# Fitting a nanobody to the loops and helices of a glycosyltransferase

A protein surface that mixes exposed hydrocarbon, charged groups and open loop backbone poses a chemical problem: a binder must cover the nonpolar parts while replacing the hydrogen bonds that any buried polar group loses with water. The surface here belonged to a glycosyltransferase family 2 protein from the Terrabacteria group, possibly one domain of it, and the binder was a 120-residue nanobody. All structures and effects on binding came from prediction, with none measured in a laboratory.

Target sequence: PGVARMMALSRASGELIKALDADDLLTPGALSRDIAVLADPAIDWTTCRVLDLLPDGTTAGFDSDPDEGPIERGAILRHWQRNGYVSSVVAGTLCIRRELLLELGGWMALPASEDTGLILAANACSDGYFIATCGMFYRKWPGQVTKSAAHNDDGERLARMRLIEERAEVMLAGRRCRATPSRTDPGSPPGSASGT

Starting nanobody: EVQLVESGGGLVQPGGSLRLSCTTSTSLSNIVIMGWYRQAPGKQRELVASITLLGTEYYADSMKGRFTISRDNARNTVFLEMNNLTTEDTAVYYCNAKTKVSIVRLESYWGQGTQVTVSS

This is the structural model for those sequences.
């Protein structure tokens, strides 16, 4: 799934990991725009606008896309909670610093919700940026099947959703107490940073 | 496609109570938000209460303490308990269901509405 499709990118500003799915169509300049934004050390991750590519060759956007720029911490979680558990951004467009990804434990993402859990956590504890230039197309065709084998039972689906929510809420609360969101110093006791 | 059938509306005196029901054609586990809206004559449709798949309840400020939303998954039914009704609660009440059609999109379904009339 999504974890198996992440790959390393340019190291001009450190090692970056870009989420990719085999079926996604990146637009020209998408990776270059991610890299350019992440040259600013205050930005920890990016996402970008996605358009549906319809069978007739036209494209359609989404009303919930954010404006170009920084994404307020917790905003994606609040949108998800208030709007029927849909994300305001497409987690499959994530480009994130490798160090932060490792801190967040991204490979522990649930099969059907793996990208969502990661982006909610990243938004809760670090600083993201939305790139309004379209960076990816989702191809749509008649008769497209959207069934997911990872949603094999309602109890399991609800448990995954609760886990994703709880993780992001804990990170958002703890993030307000931390001075350095991407701290990777093993052995530091919880709460030892001066920004608690 | 989700079909919604409301019931339980009617005429009631001020101070009275009513229980509205909304039965869905699909399991409630397929619906990420169920809600009740109302529209009084000459007014815009407004949210009254909603309940999410994970059980979080929301109430418009004027309904807090008087109205309670709940669900019965076994009967695919969502309820609105309305207490201490006033003439200002007179409206057509609509059930709404939102389903997830993609990671970023919801689709909304509406019932035909049930009339609630509060008058002495």
């Amino acid at each position: 799934p999504g974890v198996a499709r992440m790959m390393a990118l340019s190291r001009a500003s450190g090692e970056l990991i870009k989420a990719l799915d085999a079926d996604d169509l990146l637009t020209p300049g998408a990776l270059s725009r991610d890299i350019a934004v992440l040259a600013d050390p205050a930005i920890d991750w990016t996402t970008c606008r996605v358009l549906d590519l319809l069978p007739d060759g036209t494209t359609a956007g989404f009303d919930s896309d954010p404006d170009e720029g920084p994404i307020e911490r917790g905003a994606i979680l609040r949108h998800w909670q208030r709007n029927g558990y849909v994300s305001s951004v497409v987690a499959g467009t994530l480009c994130i610093r490798r160090e932060l990804l490792l801190e967040l434990g991204g490979w522990m993402a649930l099969p059907a919700s793996e990208d969502t859990g990661l982006i909610l956590a990243a938004n809760a504890c670090s600083d993201g940026y939305f790139i309004a230039t379209c960076g990816m197309f989702y191809r749509k065709w008649p008769g497209q099947v959207t069934k997911s084998a990872a949603h094999n039972d309602d109890g399991e689906r609800l448990a995954r959703m609760r886990l994703i929510e709880e993780r992001a809420e804990v990170m958002l609360a703890g993030r307000r107490c931390r001075a350095t969101p991407s701290r990777t110093d093993p052995g530091s006791p919880p709460g030892s940073a001066s920004g608690t | 496609e989700v079909q919604l059938v409301e019931s339980g509306g009617g005429l009631v005196q001020p101070g009275g109570s009513l229980r509205l029901s909304c039965t869905t054609s699909t399991s409630l586990s397929n619906i990420v938000i169920m809600g009740w809206y109302r529209q009084a004559p000459g007014k815009q449709r407004e949210l009254v209460a909603s309940i999410t798949l994970l059980g979080t309840e929301y109430y418009a400020d004027s309904m807090k303490g008087r109205f309670t939303i709940s669900r019965d998954n076994a009967r695919n039914t969502v309820f609105l308990e309305m207490n201490n009704l006033t003439t200002e609660d007179t409206a057509v009440y609509y059930c709404n269901a939102k389903t997830k059609v993609s990671i970023v999109r919801l689709e909304s379904y509406w019932g035909q509405g049930t009339q609630v009339t509060v008058s002495s």

Residues were numbered sequentially along each chain, without an antibody numbering scheme. Every swap was made in the binder, and each candidate was compared with its parent sequence, the best design up to that point. The starting nanobody had no reliably modelled position on the target.

## Across the binder's three CDR loops

The first candidate carried valine in place of Leu53 in CDR2, with tyrosine in place of Ile103 and phenylalanine in place of Arg105 in CDR3. The predicted effect on binding was a loss. Neither it nor the parent docked convincingly, so no contact could account for the result.

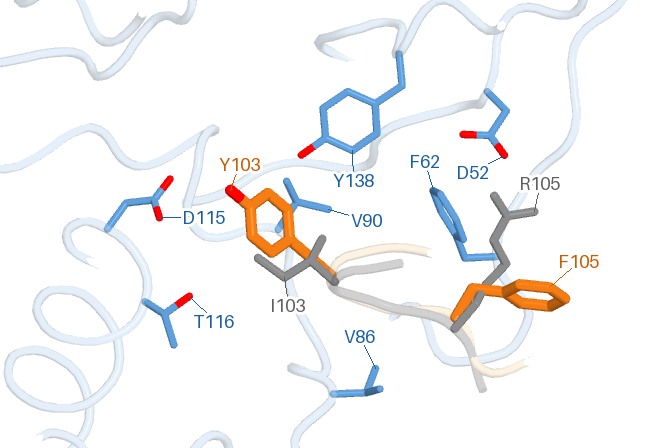
Tyrosine in place of Ile103 and phenylalanine in place of Arg105 near target Asp52, Phe62 and Tyr138, with old side chains gray, new ones orange and target residues blue. The close-ups each come from a single predicted structure, whose polar contacts are dashed; the discussion ignores those that don't recur across predictions.

With phenylalanine alone in place of Leu53, the modelled association seemed to deteriorate. The side chain became larger and aromatic, but its placement was too uncertain to interpret.

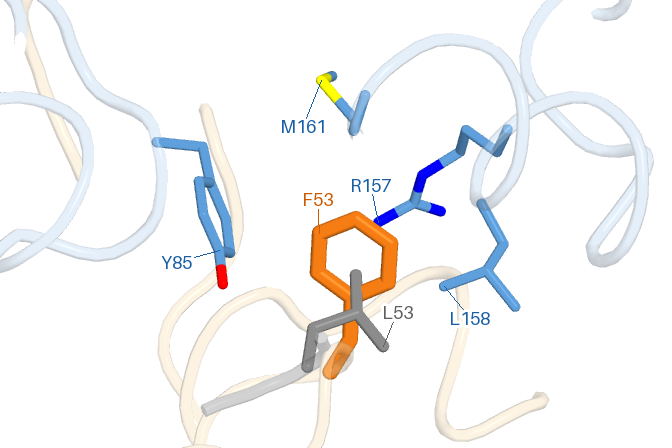
Phenylalanine in place of Leu53, with target Tyr85, Leu158 and Met161.

A candidate combining glutamate in place of Ser29 in CDR1, alanine in place of Thr52 and isoleucine in place of Leu53, both in CDR2, was predicted to bind less strongly than the parent. The orientation remained unsettled, and no single swap could be blamed.

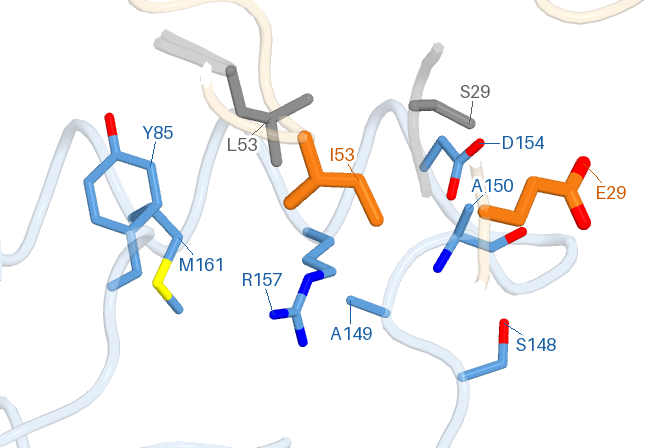
Isoleucine in place of Leu53 and glutamate in place of Ser29, with target Tyr85, Asp154 and Arg157.

Once asparagine stood in place of Arg105, expected affinity was lower. The swap shortened the side chain and removed a positive charge, although no dependable model showed which mattered.

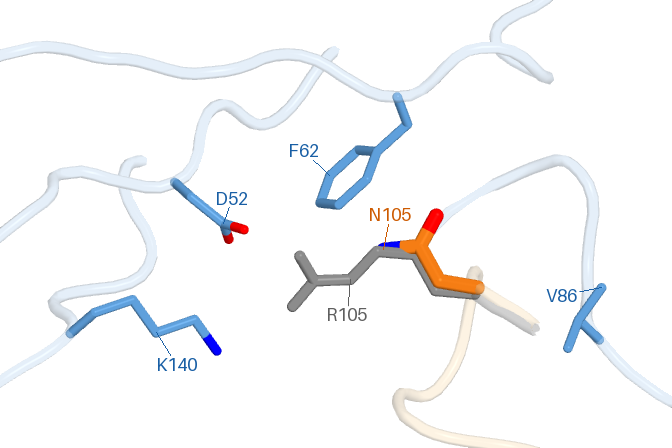
Asparagine in place of Arg105, with target Asp52, Phe62 and Val86.

For glutamate in place of Lys100 together with valine in place of Arg105, the computed verdict was a loss. CDR3 gave up two positive charges and acquired a negative one, again without interpretable contacts.

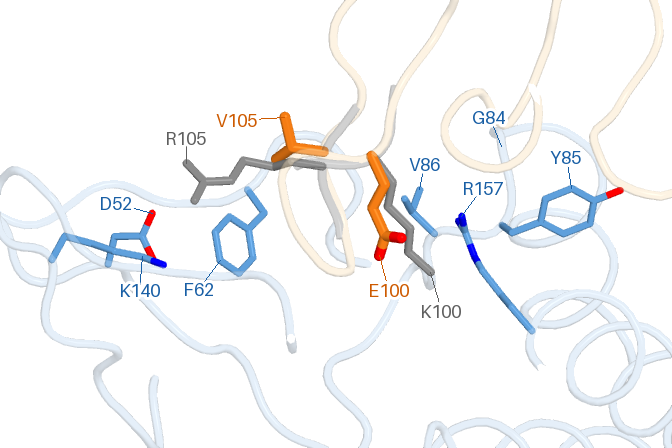
Glutamate in place of Lys100 and valine in place of Arg105, with target Asp52, Tyr85 and Val86.

With tryptophan in place of Thr52, the predicted association appeared to weaken. A bulky ring replaced a small hydroxyl-bearing side chain, and the docking stayed uncertain. The starting sequence was therefore still the parent.

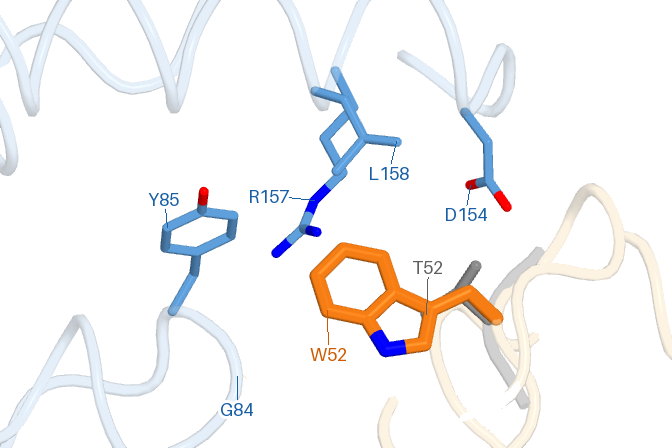
Tryptophan in place of Thr52, with the old binder laid onto the new pose near target Gly84, Tyr85 and Leu158.

The candidate with leucine in place of Glu57 in CDR2 and lysine in place of Arg105 was predicted to bind more strongly, and became the parent sequence. A credible complex now emerged, yet Leu57 had no persistent partner and Lys105 only grazed target Val86. These contacts did not explain the gain, which belonged to the pair.

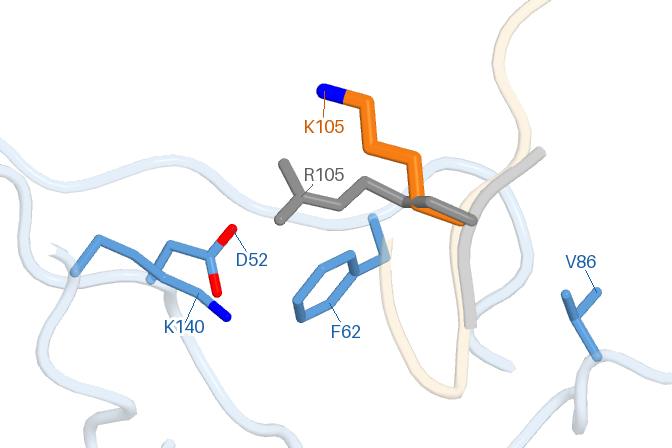
Lysine in place of Arg105, with target Asp52, Phe62 and Val86.

## CDR2 and the middle of CDR3

When asparagine was put in place of Tyr58 in CDR2, computed affinity was essentially unchanged, and the parent was retained. Neither residue touched the target consistently, which probably explained the indifference.

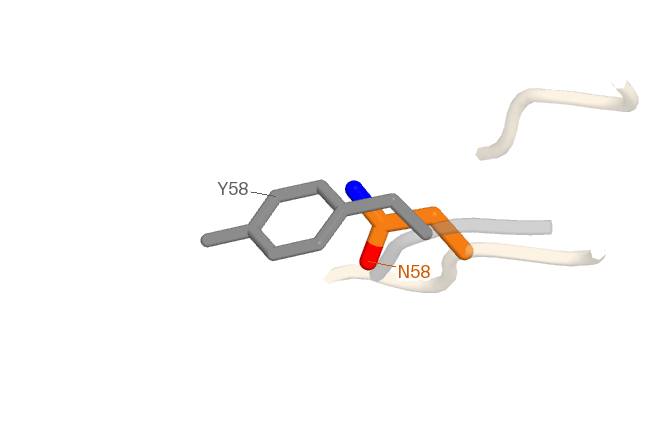
Asparagine in place of Tyr58, with no target residue close enough to be drawn.

The prediction for tryptophan in place of Leu53, combined with isoleucine in place of Val101 in CDR3, was a large loss. Leu53 had rested against target Tyr85, Leu158 and Met161, whereas Val101 had no regular contact. After the swaps, the complex could no longer be placed reliably. Crowding by tryptophan was a plausible cause, consistent with the earlier phenylalanine result, but its effect was not isolated.

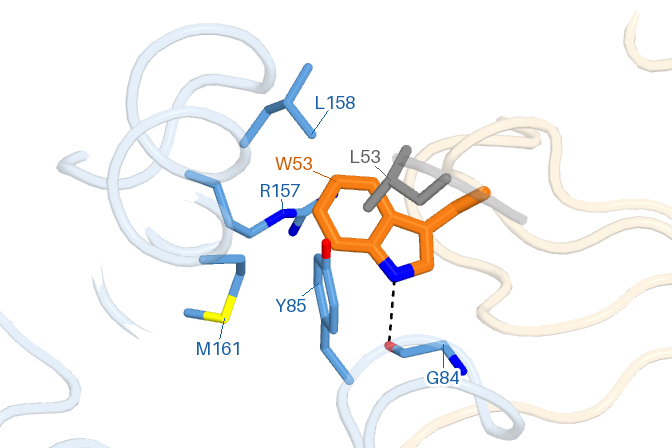
Tryptophan in place of Leu53, with target Tyr85, Leu158 and Met161.

With arginine in place of Val104 in CDR3, the modelled association seemed to improve, and the swap was carried forward. Valine had simply leaned on target Phe62. Arginine kept that contact, reached Val90, formed a salt bridge with Asp65, and hydrogen-bonded to Ser64 and the backbone of Ser88. Its hydrocarbon stem and charged tip apparently suited a patch where nonpolar side chains lay beside oxygen acceptors.

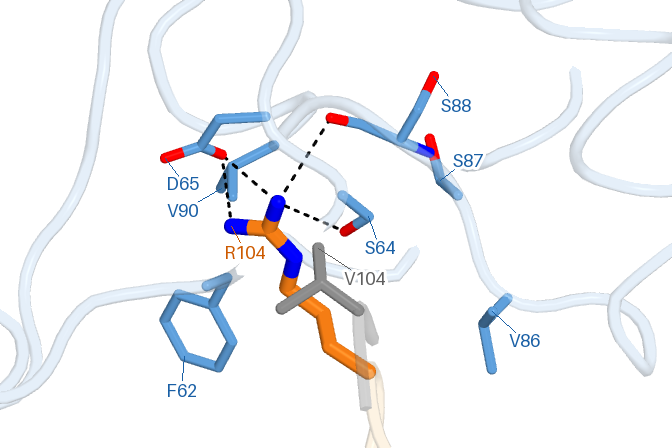
Arginine in place of Val104, with target Phe62, Ser64, Asp65, Ser88 and Val90.

The candidate bearing phenylalanine in place of Leu54 in CDR2 was predicted to bind about as strongly as the parent, and was not kept. Like leucine, it made a backbone hydrogen bond to target Tyr85 and lay against Tyr85, Met161 and Arg162. Contact with target Trp80 and Glu165 disappeared, while binder Lys100 came to rest on Tyr85. The changes may have offset one another.

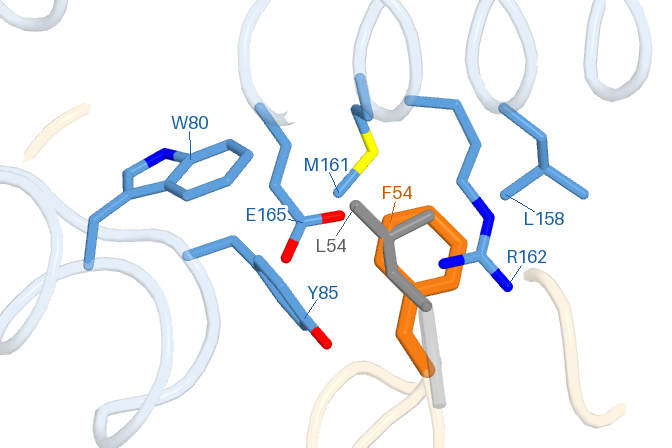
Phenylalanine in place of Leu54, with target Trp80, Tyr85, Met161, Arg162 and Glu165.

Once glutamate stood in place of Ile103, expected affinity was higher, giving a new parent sequence. Isoleucine had only brushed target Val86, Ser87, Glu114 and Tyr138, whereas Glu103 formed a main-chain hydrogen bond with the backbone of Ser87. Since the carboxylate had no evident partner, the benefit may have come from repositioning the loop or removing poorly buried hydrocarbon.

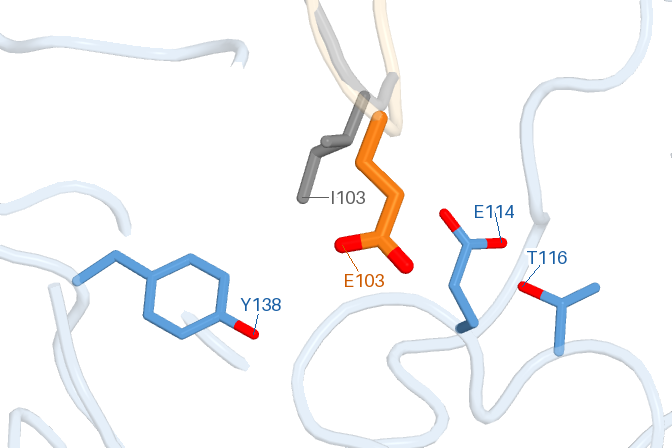
Glutamate in place of Ile103, with target Glu114, Thr116 and Tyr138.

## CDR1 and its neighbouring loops

The next candidate had threonine in place of Val32 and leucine in place of Ile33 in CDR1, plus leucine in place of Lys98 in CDR3. The computed result was a gain, and all three swaps were retained. Val32 had touched target Gly84 and Tyr85; threonine, similar in shape but bearing a hydroxyl, stayed against Gly84 and hydrogen-bonded to its backbone. Ile33 had also rested on Gly84, while Leu33 only skimmed the stretch from Gln81 to Gly84. Leu98 settled against target Asn83, where lysine had had no lasting contact.

The wider interface shifted too. Binder Thr56 gained a hydrogen bond to target Glu165, binder Tyr58 met Arg82, and binder Leu106 met Asn83. Binder Ser29 left target Asp154, Leu53 left Tyr85, and Leu54 lost its backbone bond to Tyr85. The improvement could not be assigned to any one swap.

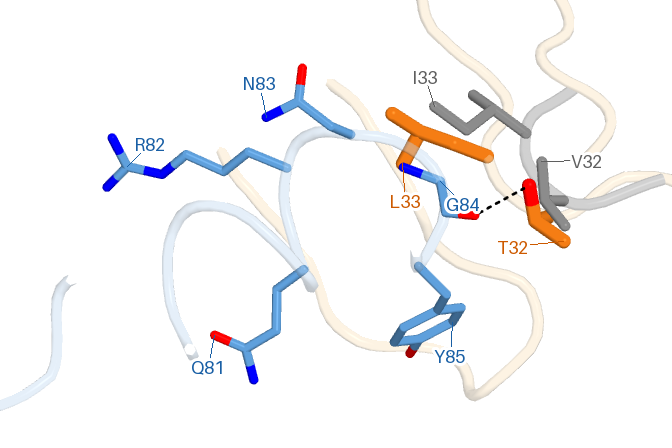
Threonine in place of Val32 and leucine in place of Ile33, with target Gln81 through Tyr85.

With isoleucine in place of Thr52, the predicted association deteriorated sharply. Threonine had both pressed against target Tyr85 and hydrogen-bonded to it, and the isoleucine candidate had no trustworthy docking. Isoleucine is also branched but is larger and lacks the hydroxyl, suggesting that size, hydrogen bonding or both mattered here.

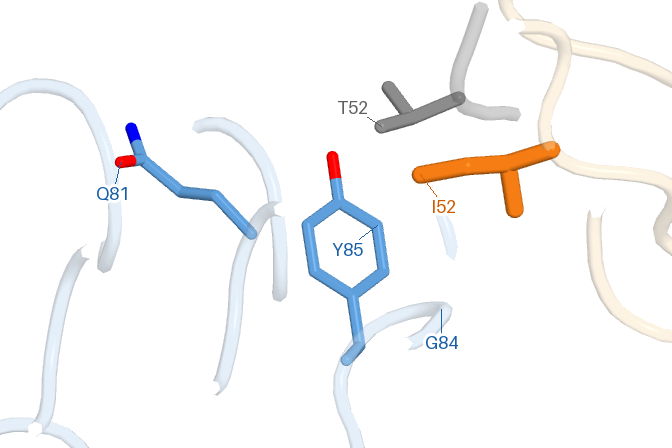
Isoleucine in place of Thr52, with target Gln81, Gly84 and Tyr85.

The candidate with glutamine in place of Leu53 was modelled as binding about equally well, so the parent stood. Glutamine kept leucine's contact with target Leu158 but exchanged that with Met161 for a hydrogen bond to Arg157, while binder Leu33 settled on target Arg82. This position apparently tolerated a polar group of moderate size.

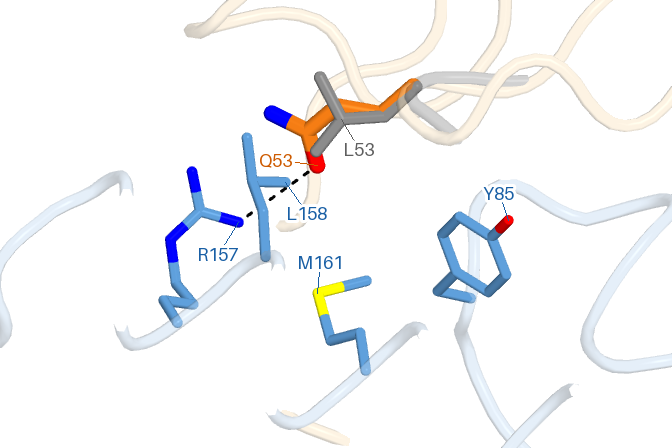
Glutamine in place of Leu53, with target Tyr85, Arg157, Leu158 and Met161.

When tyrosine was put in place of Thr52, expected affinity was much lower. The ring still lay against target Tyr85, but the hydrogen bond went to the backbone of Arg82 instead. Binder Ser29 regained target Asp154, Thr32 touched Tyr85, and Leu54 recovered its backbone bond to Tyr85. However, binder Leu54 and Thr56 both lost Glu165, and Tyr58 lost Arg82. The larger residue seemed to displace CDR2, so a hydroxyl alone was evidently insufficient.

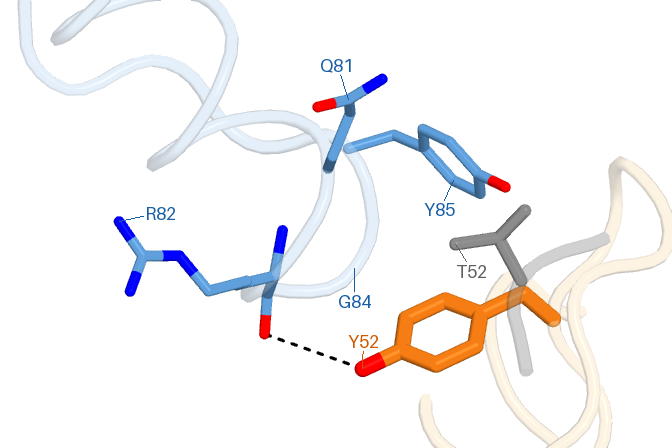
Tyrosine in place of Thr52, with target Arg82, Gly84 and Tyr85.

For isoleucine in place of Leu53 together with arginine in place of Lys105, the prediction was a gain, and both swaps were kept. Ile53 retained target Leu158 and traded Met161 for Tyr85. By this stage Lys105 formed a salt bridge with target Asp52 and lay against Phe62, and arginine did the same. Binder Leu33 settled against target Arg82 and Gly84, while binder Leu54 gained Leu158 and lost Glu165. Repacking may have helped, but the swaps were not separated. Isoleucine at 53 had also appeared in an earlier losing combination, so its value may have depended on context.

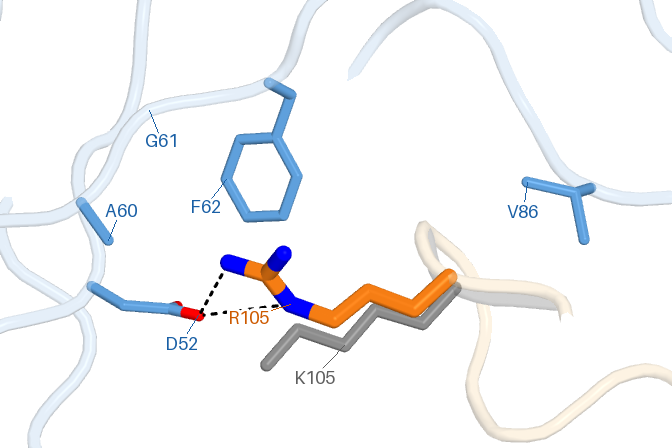
Arginine in place of Lys105, with target Asp52, Phe62 and Val86.

## The assembled interface

This last candidate was the best overall, with a confidently modelled interface and far stronger predicted binding than the start. It carried Thr32, Leu33, Ile53, Leu57, Leu98, Glu103 and Arg104, while position 105 had returned to its original arginine.

Final nanobody: EVQLVESGGGLVQPGGSLRLSCTTSTSLSNITLMGWYRQAPGKQRELVASITILGTLYYADSMKGRFTISRDNARNTVFLEMNNLTTEDTAVYYCNALTKVSERRLESYWGQGTQVTVSS

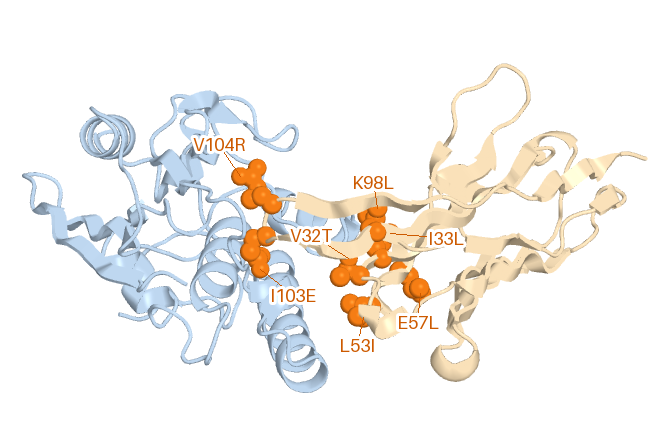
The whole final complex, with the target pale blue, the binder pale orange and side chains that differ from the start as orange spheres.

## What the target asked of a binder

The predictions favored a close fit around the target segment from Arg82 to Val90. Binder Thr32 bonded to the backbone of Gly84 and Thr52 to Tyr85, placing small hydroxyl-bearing residues at the centre. Around them, binder Leu33, Tyr58, Leu98 and Leu106 covered target Arg82, Asn83, Gly84 and Val86, and binder Lys100 lay along Tyr85 and Val86 while bonding to the backbone of Tyr85. Medium-sized aliphatic residues at binder positions 53 and 54 suited Tyr85 and the helix bearing Leu158, Met161 and Arg162, with binder Thr56 bonding to Glu165.

Beside target Phe62, the models favored long, positively charged side chains: arginine at binder position 104 for Asp65 and the nearby serines, and arginine or lysine at 105 for Asp52. Glutamate was preferred to isoleucine at 103, where the contact ran through the backbone.

The clearest thing to avoid was a larger residue in place of binder Thr52. Aromatic rings at 53 and uncharged residues at 105 were also disfavored, although that evidence came from uncertain complexes and partly from combined swaps.